Tuning a nanobody against a cupin domain

The nanobody covered a mixed surface on its target, a Cupin_2 domain-containing protein from Hyphomicrobiales. The patch took in a proline-rich loop, an exposed strand carrying tryptophan and arginine, and the greasy tail of the chain. All structures and binding outcomes here were computed, and none was measured.

Target: MPQFGRDDPSYDIADLRDYDLPPEAPALAQGLFRFNGINLRHCVIENGATDWLRHVDSDALFQVLDGELLVDLRLPDDAGIRNIVVKAGQVISIHAGVEHRTYSHGRAVLLVMDALAA

Starting nanobody: QVQLQESGGGLVQAGGSLRLSCAASGNINEDYLMGWYRQAPGKEREFVAGILSNIEAWADSVKGRFTISRDNAKNTVYLQMNSLKPEDTAVYYCAAIDTFTKEVYWGQGTQVTVSS

Predicted complex (target, then binder):
């Protein structure tokens, strides 16, 4: 990225205090960098929920760095919605194809990892 | 530098279907969020559906009715709109958001009108 260690091939660095997506972007849209075929993304959720999401071809891993993340999973066959709490220091892997929505009653800071599209 | 051109809008009766297309020119890759937004008269522009790499997203109001897809060979994103309702009437805009630089590019919009 031009603003993060530009022109130095030895490393990439990102500051997770810098969450600066335009208001039009849905959450989970801030990319940090890519390594070994994995997209590393940064997300901050404040007093609200994301839109519904689905990772089509890969699992997604959510690591909660600060705060508490609430995750709604849409169960198959109209079996309802499962609610999961993921605390700071925990990770959750959401499998490919599972519809999910994340939210927080305060502020949650996450790293999100997913694979590149094939 | 990205330029976006929407097409496929028009007039359709309630219950009908339309497919919107957004052709992108320039250097679009999987790090761009390609999204559809809509704005009805007197209302704020709202997110409809989007695709980023292998991630699909949609607003609750269109769940089960609209499907987003991508054709990388044609550098085009599609919005399949089924079971259309009069409240879907709006100008639909394609947007591309570079998730690393945060630059946002907009198309000019295409009108969708759903008659009862």
């Amino acid at each position: 990225m031009p603003q993060f260690g530009r022109d130095d091939p030895s490393y990439d660095i990102a500051d997770l205090r810098d969450y600066d997506l335009p208001p039009e972007a849905p959450a989970l849209a801030q990319g940090l960098f890519r390594f070994n075929g994995i997209n590393l993304r940064h997300c901050v959720i404040e007093n609200g929920a994301t839109d519904w999401l689905r990772h089509v071809d890969s699992d997604a891993l959510f690591q909660v760095l600060d705060g508490e993340l609430l995750v709604d999973l849409r169960l198959p066959d109209d079996a309802g919605i499962r609610n999961i709490v993921v605390k700071a220091g925990q990770v959750i892997s959401i499998h490919a194809g599972v519809e999910h929505r994340t939210y927080s009653h305060g502020r949650a800071v996450l790293l999100v990892m997913d694979a590149l599209a094939a | 530098q990205v330029q976006l051109q929407e097409s496929g809008g028009g007039l359709v009766q309630a219950g009908g279907s339309l497919r919107l297309s957004c052709a992108a020119s320039g250097n679009i890759n999987e790090d761009y969020l390609m999204g559809w937004y809509r704005q009805a008269p007197g209302k704020e522009r709202e997110f409809v559906a989007g695709i980023l790499s292998n991630i699909e997203a949609w607003a609750d109001s269109v769940k089960g009715r609209f499907t987003i897809s991508r054709d990388n060979a044609k550098n085009t994103v599609y919005l399949q709109m089924n079971s259309l309702k009069p409240e879907d009437t709006a100008v639909y805009y394609c947007a591309a958001i570079d998730t690393f630089t945060k630059e946002v590019y907009w198309g000019q919009g295409t009108q969708v009108t759903v008659s009862s």

Residues are numbered sequentially along each chain, with no antibody scheme. Each variant was built on the running best and compared with it. Substitutions were always in the binder, and target residues are labelled as such.

Introducing Ile55 to His and Thr99 to Trp greatly impaired predicted binding. In CDR2, Ile55 had rested against target Arg41 and His55, while Thr99 in CDR3 had touched target Ala29. No reliable complex emerged, so neither substitution could be singled out.

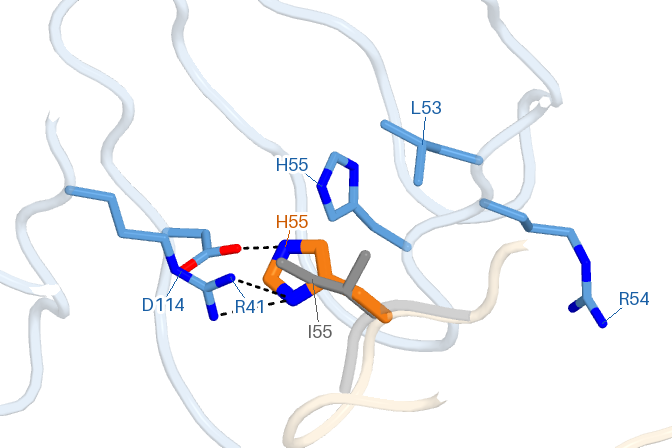
Ile55 to His near target Arg41, His55 and Asp114, with the old side chain gray, the new one orange and target residues blue. Throughout, dashed lines are the polar contacts of just the one model drawn; the text follows the consensus of the predictions, so the two can differ.

For Val104 to Ile, in CDR3, the predicted call was enhanced binding, making this the running best. Both side chains leaned on target Pro22. The extra carbon may have fitted better, but the contacts did not explain the gain.

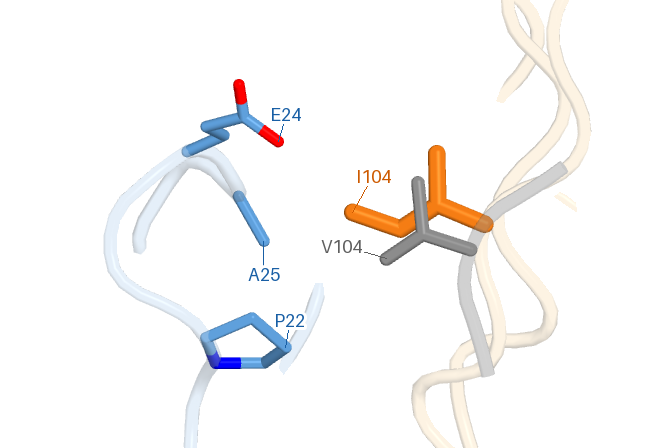
Val104 to Ile beside target Pro22, Glu24 and Ala25.

The binder bearing Leu33 to Met, in CDR1, was predicted to perform like the running best and was not kept. Methionine retained leucine's contact with target Leu28 and also reached Pro26, suggesting that a flexible hydrophobic chain was tolerated.

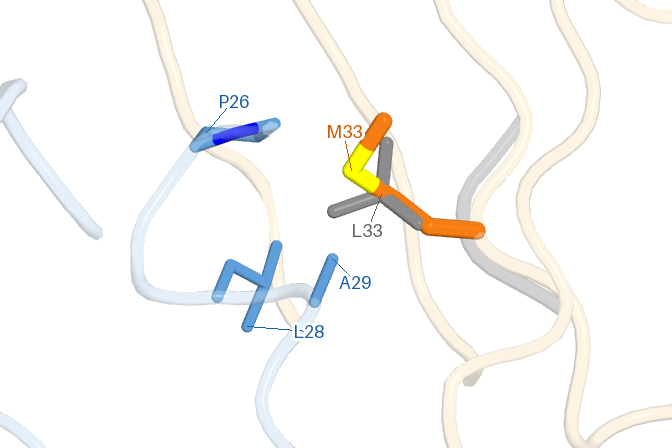
Leu33 to Met beside target Pro26, Leu28 and Ala29.

With Asn54 to Leu and Lys102 to Thr, the modelled verdict was weaker binding. Leucine could not make asparagine's hydrogen bonds to target Asp57 and Ser58. In CDR3, the shorter threonine lost target Pro22, Gln30 and a hydrogen bond to the Gly31 backbone. Either loss could have mattered.

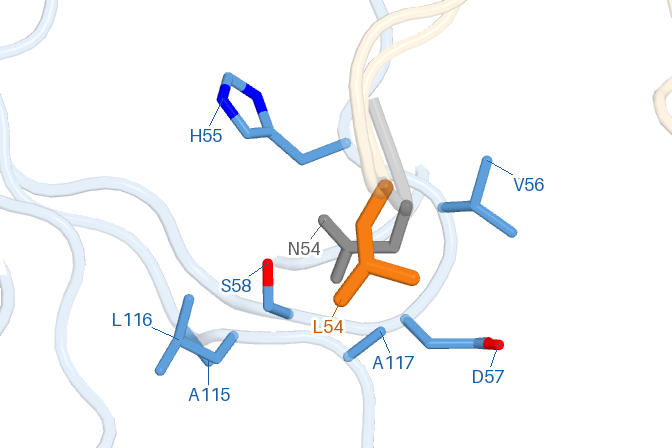
Asn54 to Leu near target Val56, Asp57 and Ser58.

Pairing Glu30 to Ile with Thr99 to Val enhanced predicted binding, and both were carried forward. Glu30, in CDR1, had only grazed target Arg34, whereas isoleucine lay against the tail at Leu116, Ala117 and Ala118. Valine preserved threonine's contact with target Ala29 and its backbone bond to Gly31. Both plausibly suited their nonpolar neighbours, though their effects were not separated.

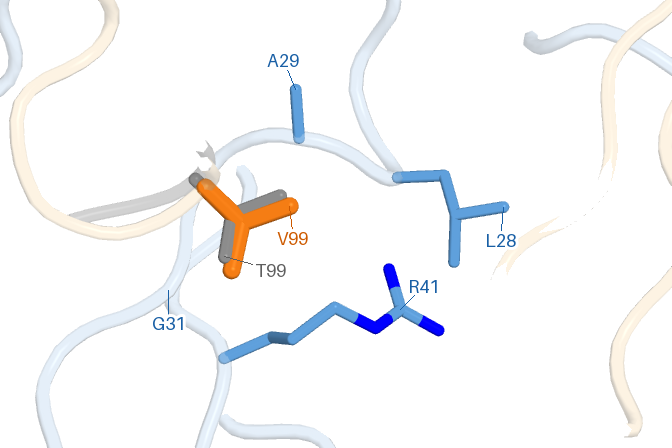
Thr99 to Val near target Leu28, Ala29 and Gly31.

The variant carrying Leu33 to Phe and Asn54 to Asp underperformed the running best in the prediction. Phenylalanine added contact with target Pro26, and aspartate hydrogen bonded to the target backbone from Val56 to Ser58. However, binder Arg45 lost a salt bridge to target Glu24, and the new negative charge may have sat poorly near target Asp57.

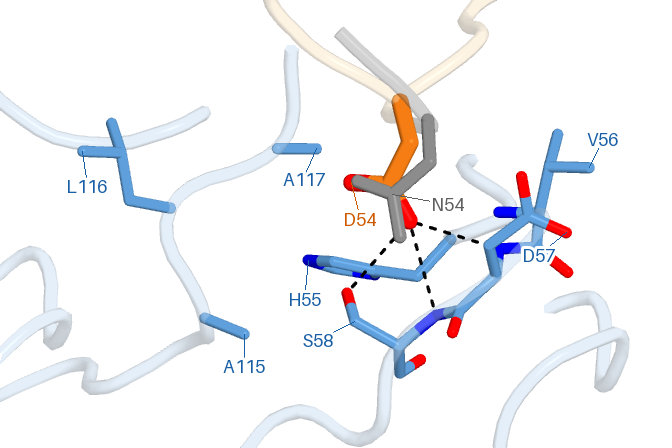
Asn54 to Asp near target Val56, Asp57 and Ser58.

Leu33 to Phe alone also weakened computed binding. The ring touched target Pro26 as well as Leu28, but the Arg45 salt bridge vanished again and Ile30 lost part of its hold on the target's tail. The rigid ring may have nudged the binder out of position.

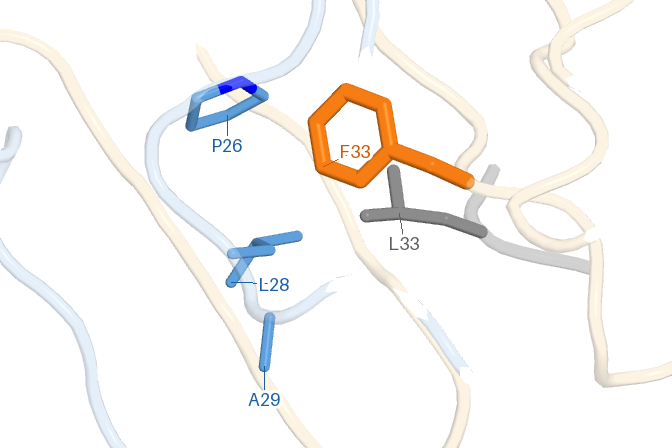
Leu33 to Phe beside target Pro26, Leu28 and Ala29.

For Ile30 to Val with Leu33 to Ile, the predicted call was much weaker binding. The shorter valine scarcely reached the target's tail, and isoleucine traded target Leu28 for Ala29. Even conservative substitutions apparently upset the fit.

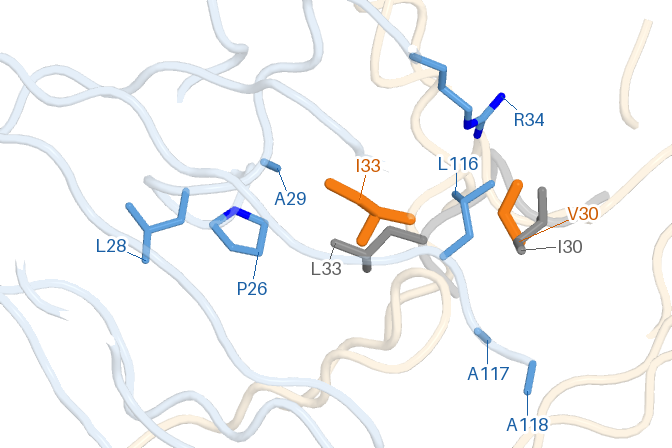
Ile30 to Val and Leu33 to Ile with target Leu28, Ala29, Leu116 and Ala117.

The binder bearing Glu56 to Met and Ile104 to Ala was predicted to fall far below the running best. Glu56, in CDR2, had formed a salt bridge with target Arg54, which neutral methionine could not replace. Ile104 had only brushed target Glu24. With no dependable pose, the cause stayed uncertain.

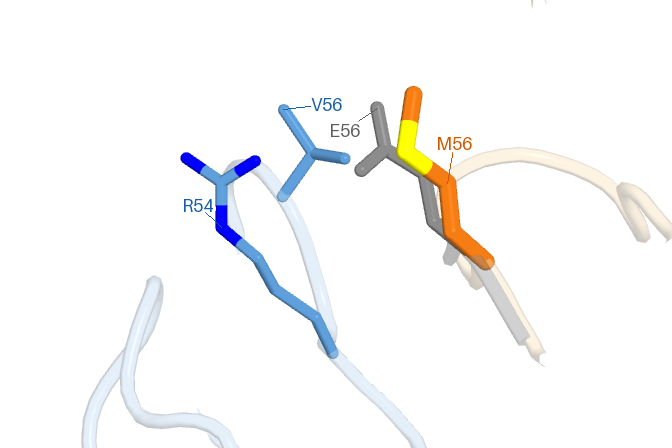
Glu56 to Met beside target Arg54 and Val56.

Introducing Asn54 to Leu by itself impaired modelled binding. The backbone bond to target Val56 survived, but hydrogen bonds to Asp57 and Ser58 gave way to nonpolar contact. This loop seemed to prefer a polar partner.

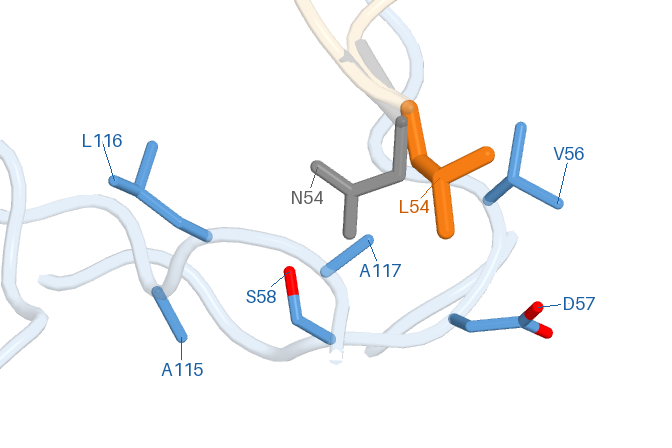
Asn54 to Leu near target Asp57, Ser58 and Ala117.

Ser53 to Met with Glu56 to Phe sharply reduced predicted binding. Ser53, in CDR2, had touched target Leu116 and hydrogen bonded to the Ala117 backbone. The substitutions added bulk and removed the charge facing target Arg54, but no trustworthy structure was available to show which mattered.

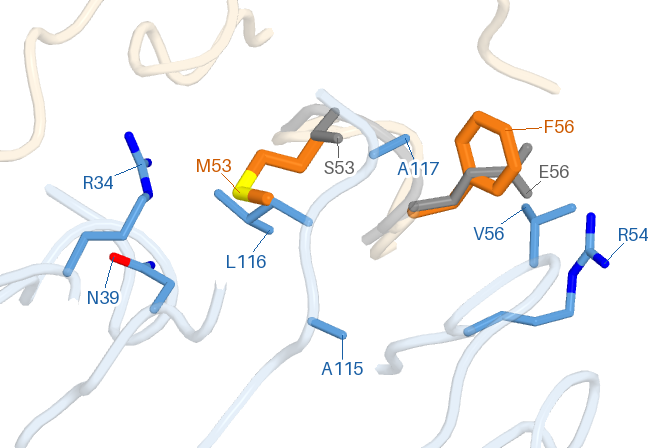
Ser53 to Met and Glu56 to Phe, laid onto the earlier design's pose, with target Arg54, Val56, Leu116 and Ala117.

The variant with Tyr32 to Ile and Asn54 to Thr was predicted to outperform the running best and replaced it. Position 32, in CDR1, made no stable target contact either way. Threonine dropped the bond to target Ser58 but both hydrogen bonded to and nestled against Asp57. Its hydroxyl and methyl may have suited that loop, though an indirect effect of Ile32 remained possible.

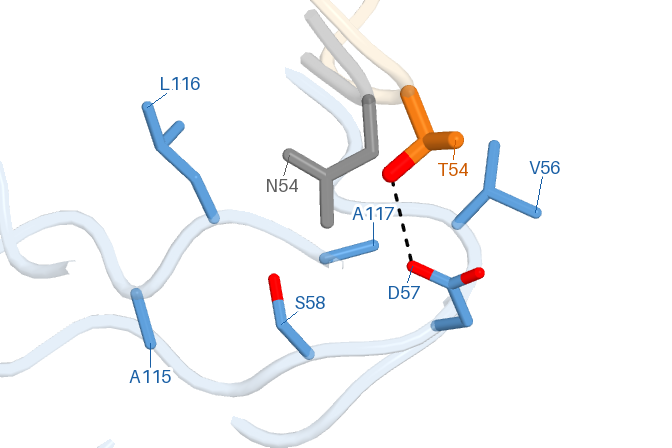
Asn54 to Thr near target Val56, Asp57 and Ser58.

With Lys102 to Tyr, the computed verdict was little change, and lysine stayed. Tyrosine reproduced the contacts with target Pro22, Gln30 and the Gly31 backbone, suggesting that reach mattered more than charge.

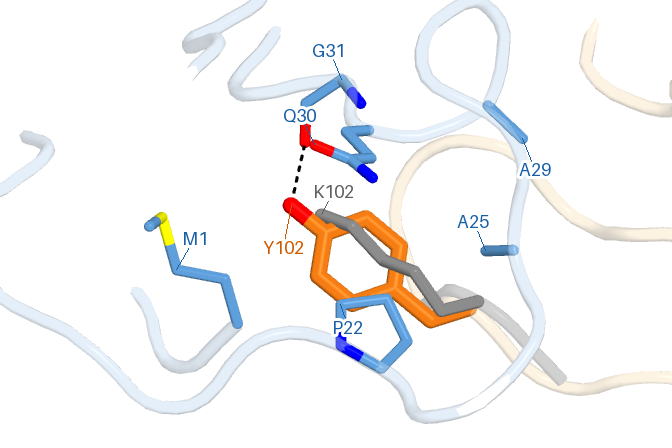
Lys102 to Tyr near target Pro22, Gln30 and Gly31.

For Ile55 to Phe, the predicted call was a large loss of binding. Isoleucine had sat among target Leu28, His55, Asp114 and Leu116. The ring kept the first two but exchanged the others for Leu53, and Leu33 and Ile30 lost their target contacts with Leu28 and Leu116. It was probably too bulky.

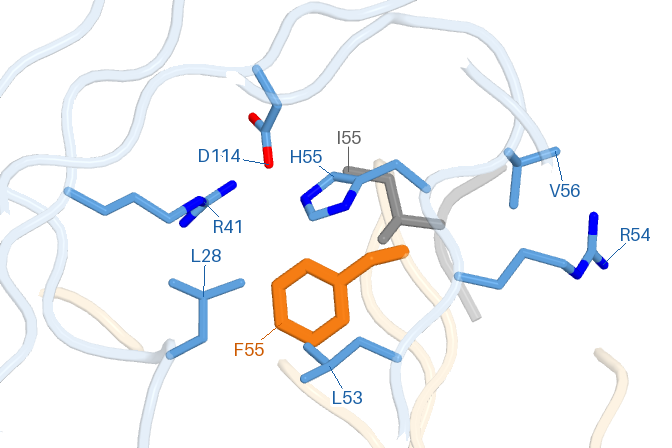
Ile55 to Phe among target Leu28, Leu53, His55 and Asp114.

The binder bearing Phe100 to Leu and Ile104 to Val did far worse than the running best in the prediction. In CDR3, phenylalanine had spanned target Gly31 through Arg34, while leucine reached only Gly31 and Phe33. Valine lost touch with target Glu24 and undid an earlier gain, so both may have contributed.

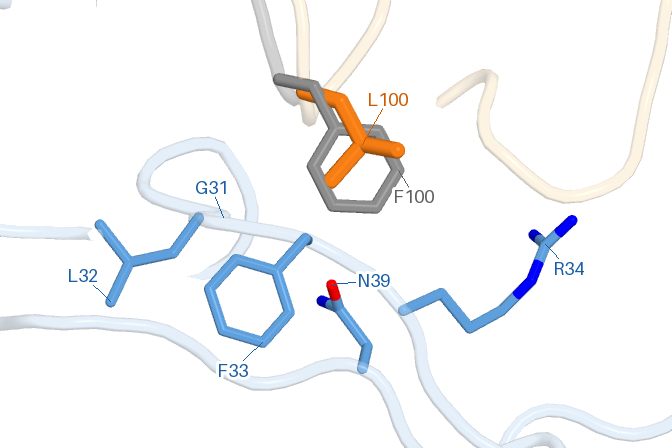
Phe100 to Leu beside target Gly31, Leu32, Phe33 and Arg34.

Introducing Leu33 to Trp severely impaired predicted binding. Tryptophan still met target Leu28, but Ile55 no longer did, and the Arg45 salt bridge and Thr54's hydrogen bond to target Asp57 disappeared. As with phenylalanine, a ring here seemed to disturb the wider interface.

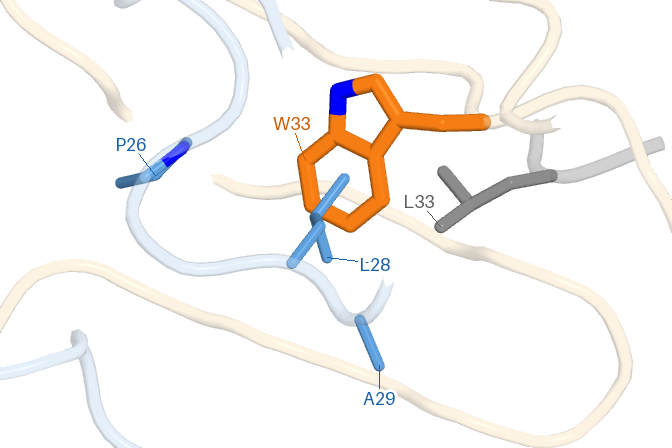
Leu33 to Trp beside target Pro26, Leu28 and Ala29.

The overall best design carried Glu30 to Ile, Tyr32 to Ile, Asn54 to Thr, Thr99 to Val and Val104 to Ile. It was predicted to bind far better than the start, with a confidently modelled interface.

Final nanobody: QVQLQESGGGLVQAGGSLRLSCAASGNINIDILMGWYRQAPGKEREFVAGILSTIEAWADSVKGRFTISRDNAKNTVYLQMNSLKPEDTAVYYCAAIDVFTKEIYWGQGTQVTVSS

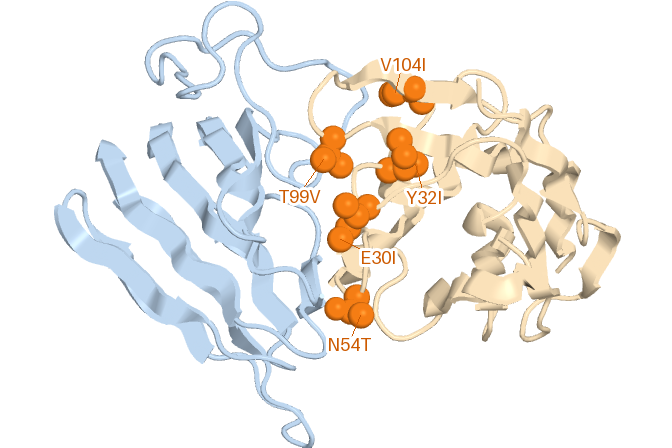
The final complex, with the target pale blue, the binder pale orange and side chains that differ from the start as orange spheres.

The predictions favored closely fitting aliphatic side chains: Ile55 and Leu33 (or methionine) against target Leu28, and Ile104 by the proline-rich loop. With evidence only from paired substitutions, they also favored Ile30 on target Leu116, Val99 on Ala29 and a broad Phe100 across Gly31 to Arg34. Position 102 accepted lysine or tyrosine, both long enough to reach target Pro22 and Gln30.

Among the polar contacts, the favored designs had a small, neutral hydrogen bonder at 54 facing target Asp57, and kept Glu56 paired with target Arg54. Binder residues that were never varied completed the interface: Trp58 lay along target Trp52 to Arg54, while Asp31, Arg45 and Asp60 formed salt bridges with target Arg34, Glu24 and Arg101, respectively.

The predictions argued against aromatic rings at 33 or 55 and leucine at 54, and more tentatively against shortening 30, 100, 102 or 104 or removing the charge at 56. On this surface, a new contact seemed to be worth little if it dislodged those around it.